User: A methionine sits among histidines and other aromatic residues at the binding site of this target, a cupin type-1 domain-containing protein. How does this 91-residue minibinder meet it?

Target: MTVKHAAQVPEEPVSAGRGTTRQVLIGPDEAPNFAMRRFIMQPGGGMPAHTNTVEHEQYVLRGRARIGIGDRVVEVQRDDVVYIPAGTPHWYEVMGDEPFEFICVVPNRPDRVELVDRPAT

Starting binder: SEEARRYGREREERMRRNFQEYLRRFREIGRAHGISREEADRYLAGLLRNPANGAVNFEKLMRKVKDKFSPEELAELRRLFRKYIESQPLP

Modelled complex:
Amino acid sequence: MTVKHAAQVPEEPVSAGRGTTRQVLIGPDEAPNFAMRRFIMQPGGGMPAHTNTVEHEQYVLRGRARIGIGDRVVEVQRDDVVYIPAGTPHWYEVMGDEPFEFICVVPNRPDRVELVDRPAT
Amino acid sequence: SEEARRYGREREERMRRNFQEYLRRFREIGRAHGISREEADRYLAGLLRNPANGAVNFEKLMRKVKDKFSPEELAELRRLFRKYIESQPLP
């Protein structure tokens, strides 16, 4: 059983992104099936286009961002939810002056990440 | 699960190893071009001190050495940095 405040979890850099940190809120040492992470991307930040071999379930906590998922580009904000199928190219661009923060839940399975070219829009 | 914990540790180790390989090769290439270890570390400072902007600082570094290193050396450094980036837990 785990109960803790997110503020107690260290933010670790994610060098692939711009102004991006991650917190492993509930990791594989605590739970067998899923990892719950919080990503924080500063204004002007984002993440380059990439694929993962695992699916993602995401919940936006704060801020706004433009997200590419496959061939679609959508804008998201607080309380939006996002599903990214395994193998689907995706990228993030923070909008506005607030940090973009979201919960990202993934299965506790090996994840192969590959940087890809951003699809033409 | 034990498999998930092992994967997490192995990912972290691989990420650290890949970053160290990039640093080592940058310093070796720099040395071949007459760049001292201290000067190479000054080029690398942004990556070392501001890892949350690693990709940005990498591109800044590559622009600074664009005319000093050969195209083949630049391509090698990009490949090594990509290997490091792809070992990270991207959302």

Advisor: The binder's tail lies against that methionine, Met47, while its helices and an internal loop touch the surrounding surface. All structures and binding effects here are computed predictions, not laboratory measurements. Each variant is compared with the template, the best design so far.

User: Binder Arg11 forms a salt bridge and a hydrogen bond with target Asp111. Does Arg11 to Gln do anything to binding at all?

Advisor: Not really, it's predicted to be neutral. Glutamine makes no lasting target contact, so the salt bridge seems dispensable.

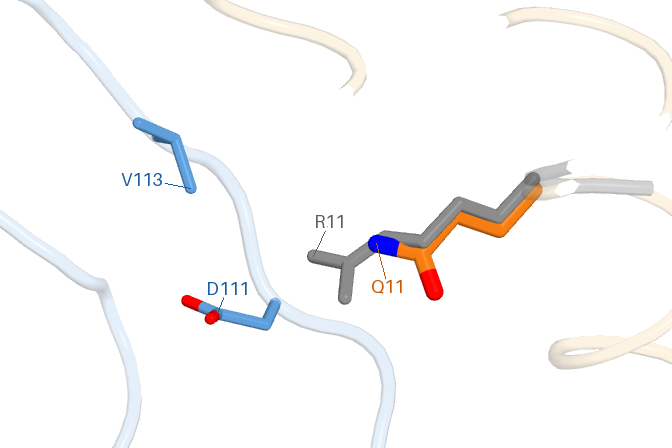
Arg11 to Gln, with the old side chain gray, the new one orange, and target Asp111 and Val113 blue. Only one of the repeated predictions is pictured each time, with dashes for its possible hydrogen bonds; the text follows the consensus of the predictions, so the two can differ.

User: Binder Gln88 touches target Ser15 and hydrogen-bonds to the backbone of Ser15 and Ala16. Is binding impaired by Gln88 to Glu?

Advisor: Not at all; predicted binding is enhanced, and this becomes the template. Glutamate keeps those contacts and adds target Val14, while binder Tyr7 gains target Arg109. A carboxylate may accept hydrogen bonds from this backbone more strongly than an amide.

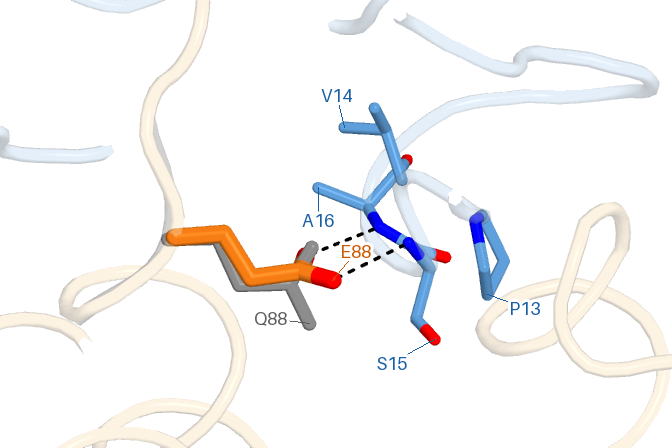
Gln88 to Glu beside target Pro13, Val14, Ser15 and Ala16.

User: Binder Ala4, in the first helix, rests on target Asn108. Good or bad for binding: Ala4 to Pro?

Advisor: Neither, as modelled. Proline keeps Asn108 and adds target Pro32. Helices often tolerate proline near their start, which may apply here.

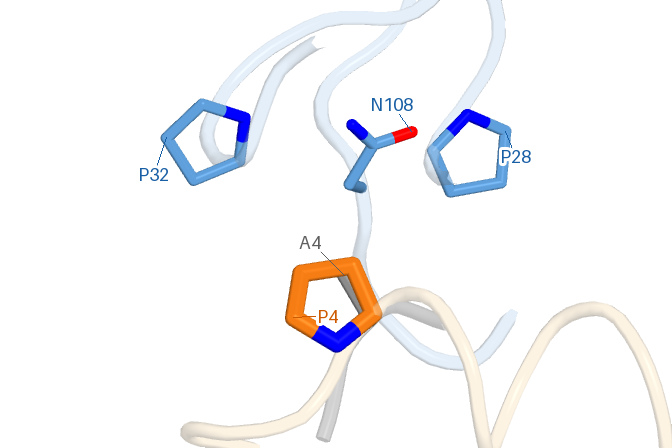
Ala4 to Pro near target Pro28, Pro32 and Asn108.

User: Binder Ile85, in the fourth helix, touches target Ser15, Ala16 and Leu115. What is the net effect of Ile85 to Val?

Advisor: A net loss in predicted binding. Valine no longer reaches Leu115, and binder Ala55 loses target Ala16. Isoleucine's extra carbon probably helps bridge the two target segments.

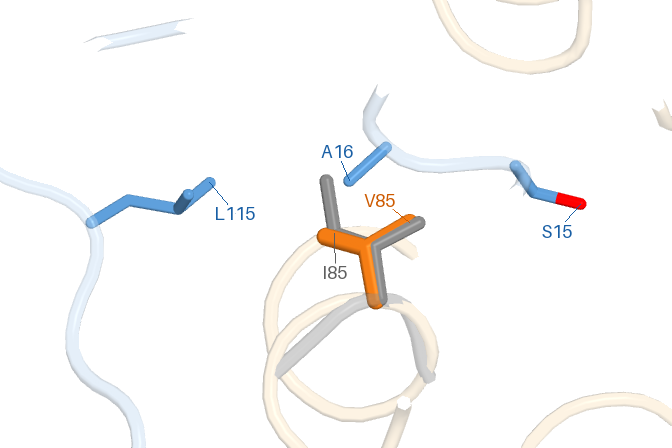
Ile85 to Val with target Ser15, Ala16 and Leu115.

User: Binder Ala52, in the internal loop, pairs backbone to backbone with target Gly19 and Thr20. Does Ala52 to Ser affect binding at all?

Advisor: Not really, the prediction is neutral. The same hydrogen bonds form, presumably because they don't involve the side chain.

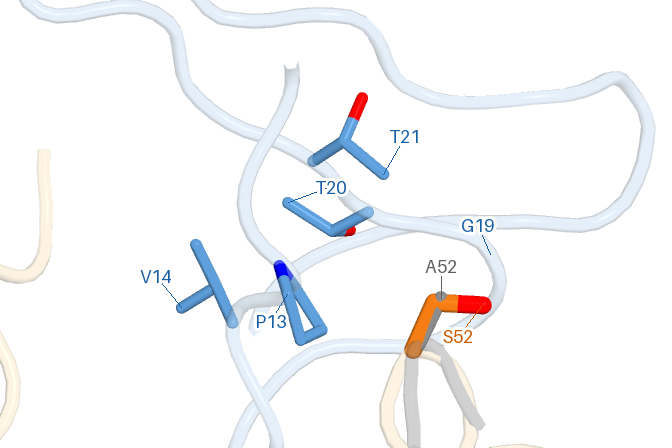
Ala52 to Ser near target Pro13, Gly19 and Thr20.

User: Back at binder Arg11, the partner of target Asp111, is binding impaired by Arg11 to Tyr?

Advisor: Yes, it's predicted to be impaired. Tyrosine finds no stable contact, and binder Tyr7 loses its hydrogen bond to the Asp111 backbone, though binder Ala4 gains target Pro32. Since glutamine drops the salt bridge harmlessly, the likelier cause is the bulky ring disturbing its neighbours.

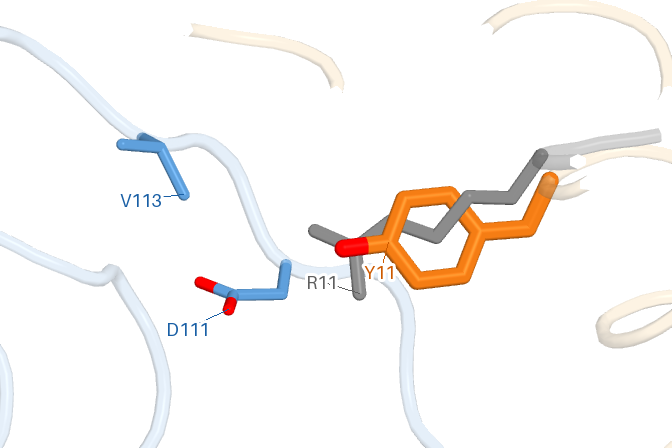
Arg11 to Tyr beside target Asp111 and Val113.

User: In the binder's tail, Leu90 nestles against target Ala16, Met47, His50 and Val113, its backbone bonded to Asn52. Good or bad: Leu90 to Trp?

Advisor: Very bad for predicted binding. No reliable bound arrangement emerges, so the new contacts are unknown. Tryptophan may be too large for this space.

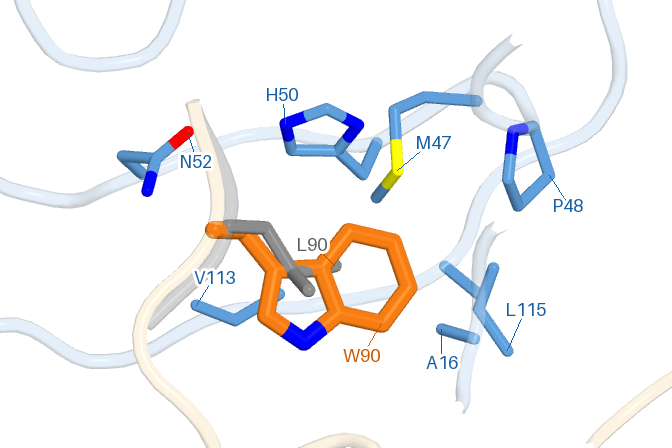
Leu90 to Trp among target Ala16, Met47, His50, Asn52 and Val113.

User: What is the net effect of Ala52 to Gln, where the binder's backbone pairs with target Gly19 and Thr20?

Advisor: No net effect is predicted. Both backbone bonds survive, suggesting that a longer, flexible polar side chain can stay out of their way.

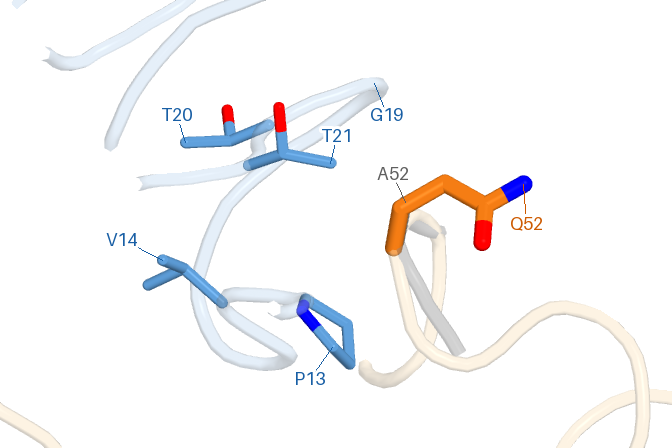
Ala52 to Gln near target Pro13, Gly19 and Thr20.

User: Binder Glu86, in the fourth helix, lies along target Val113, Glu114 and Leu115, hydrogen-bonding to the Leu115 backbone. Does Glu86 to Gln do anything to binding?

Advisor: Yes, it greatly weakens it in the model. The binder shifts: Gln86 touches target Pro28 instead, and binder Tyr7 leaves target Arg109 and Pro110 for Leu115. The carboxylate may be what anchors the helix to that strand.

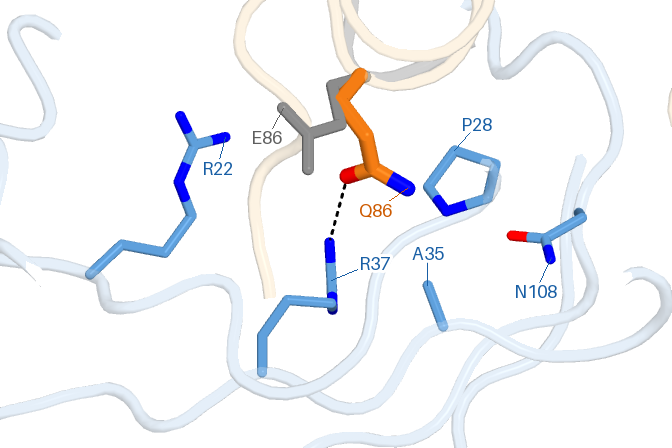
Glu86 to Gln, with the old binder overlaid on the new pose, near target Arg22, Pro28 and Arg37.

User: Binder Asn57, in the third helix, has no persistent target contact. Is binding impaired by Asn57 to His?

Advisor: Not at all; it's computed to be enhanced, so His57 joins Glu88 in the template. Histidine has no persistent contact either, so the contacts don't explain the gain.

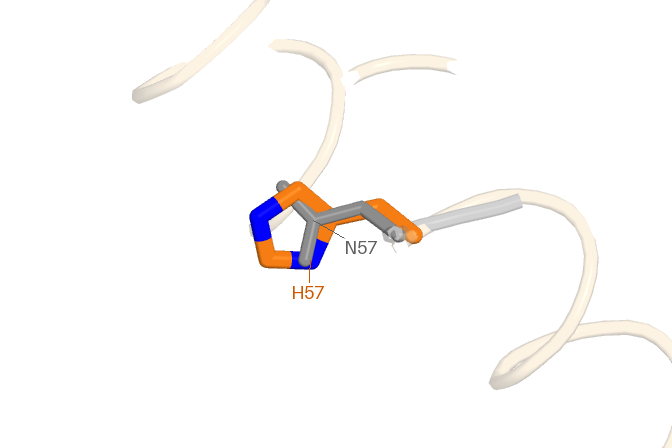
Asn57 to His, with no target residue close enough to draw.

User: Binder Glu88 touches target Val14 and Ser15 and bonds to the backbone of Ser15 and Ala16. Good or bad: Glu88 to Trp?

Advisor: Bad, by a wide predicted margin. Tryptophan lies against target Pro13, Val14 and Ser15 but loses the hydrogen bonds, and binder Arg11 and Pro89 lose target Asp111 and Arg22, respectively. Extra surface contact apparently cannot replace those bonds.

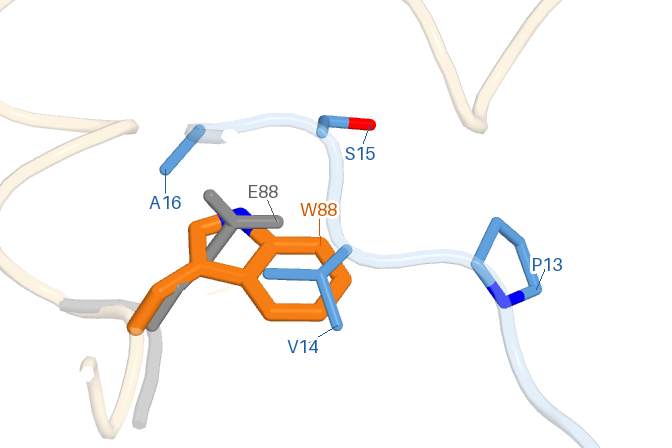
Glu88 to Trp beside target Pro13, Val14, Ser15 and Ala16.

User: Binder Ala55, in the third helix, shares a backbone hydrogen bond with target Ser15. What is the net effect of Ala55 to Val?

Advisor: No net effect on modelled binding. Valine keeps the bond and touches target Ala16, seemingly too small an addition to matter.

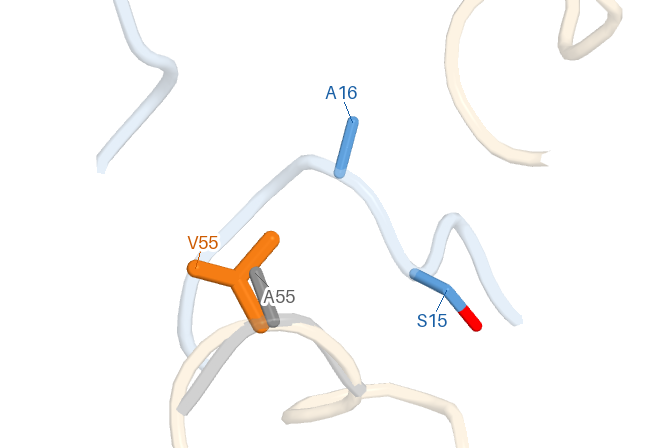
Ala55 to Val beside target Ser15 and Ala16.

User: With binder Glu88 bonded to target Ser15 and Ala16, does Glu88 to Lys change binding at all?

Advisor: Yes, it's predicted to weaken it sharply, and the binder can't be placed with confidence. Lysine's positive side chain cannot accept hydrogen bonds, which probably makes it a poor partner for this backbone.

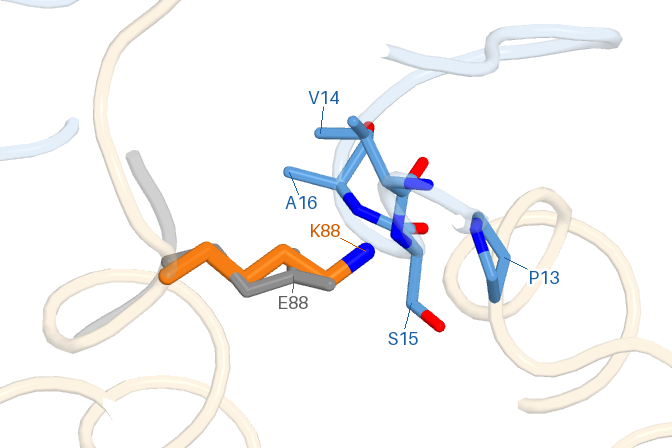
Glu88 to Lys, overlaid on the template's pose, beside target Val14, Ser15 and Ala16.

User: The binder's terminal Pro91 sits against target Phe39, Met47, Tyr92 and Phe102, its backbone bonded to His50 and His90. Is binding impaired by Pro91 to Glu?

Advisor: Yes, severely, according to the prediction, which yields no dependable pose. The swap likely fails by putting a flexible, charged side chain where a compact ring fits a largely nonpolar pocket.

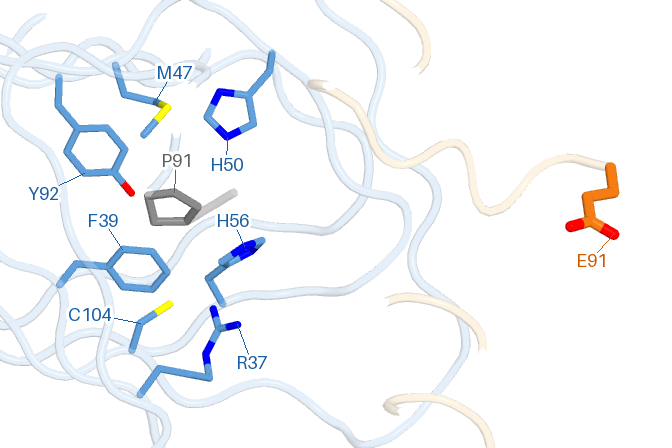
Pro91 to Glu, overlaid on the template's pose, among target Phe39, Met47, His50 and Tyr92.

User: Good or bad: Ala52 to Leu, again at the binder's backbone pairing with target Gly19 and Thr20?

Advisor: Bad, with a large computed loss. Leucine presses against target Pro13, Gly19 and Thr20, and the backbone bonds disappear. Glutamine is tolerated, so length alone seems innocent; a branched, nonpolar side chain may settle against the target and pull the loop out of alignment.

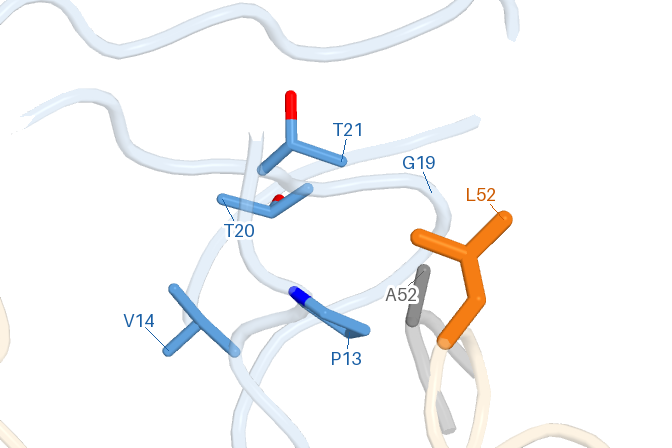
Ala52 to Leu near target Pro13, Gly19 and Thr20.

User: Binder Leu90 contacts target Ala16, Met47, His50, Asn52 and Val113. What is the net effect of Leu90 to Pro?

Advisor: A large net loss in expected binding. Proline keeps His50 and Val113 but loses Ala16 and Met47, and its backbone bonds to target Arg37 instead of Asn52. It probably underfills the space and redirects the tail.

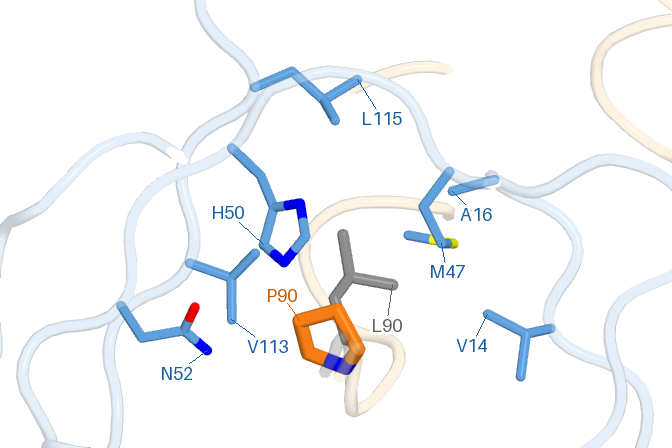
Leu90 to Pro among target Ala16, Met47, His50, Asn52 and Val113.

User: Binder Pro89 leans on target Arg22. Does Pro89 to Gln do anything to binding?

Advisor: Yes, predicted binding is much weaker, with no trustworthy pose to inspect. Proline's rigidity may hold the next two residues in position.

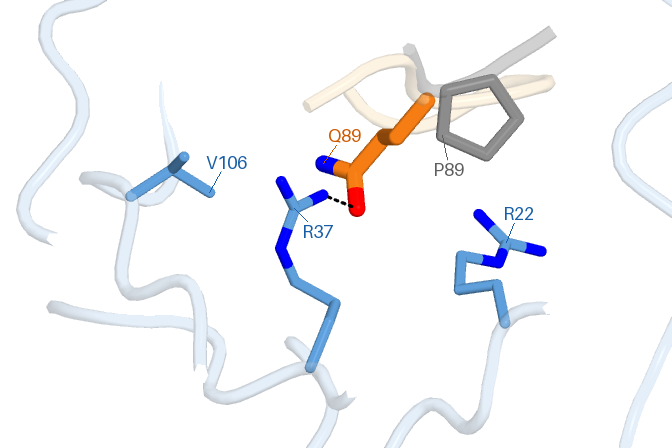
Pro89 to Gln, overlaid on the template's pose, near target Arg22, Arg37 and Val106.

User: Which design comes out best overall?

Advisor: The one carrying just Gln88 to Glu and Asn57 to His. It is predicted to bind far better than the start, with a confidently modelled interface.

Final binder: SEEARRYGREREERMRRNFQEYLRRFREIGRAHGISREEADRYLAGLLRNPANGAVHFEKLMRKVKDKFSPEELAELRRLFRKYIESEPLP

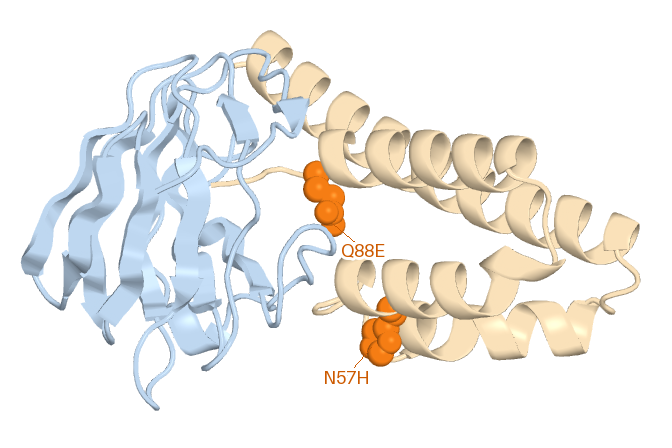
The final complex, with the target pale blue, the binder pale orange, and binder His57 and Glu88 as orange spheres.

User: So what does this target want from a binder?

Advisor: The predictions favor a closely fitted tail: rigid Pro89, a medium-sized nonpolar Leu90 against target Met47, and compact Pro91 in the aromatic pocket. They also favor glutamates at binder positions 86 and 88, hydrogen-bonded to the target's backbone, and Ile85 reaching from target Ser15 to Leu115. Histidine is preferred over asparagine at binder position 57, for unclear reasons.

Binder positions 4, 11, 52 and 55 tolerate some swaps without predicted gain, though tyrosine at 11 and leucine at 52 are disfavored. The predictions also argue against shortening Ile85, giving up either carboxylate, or trading the tail's fit for bulk, charge or a different backbone shape.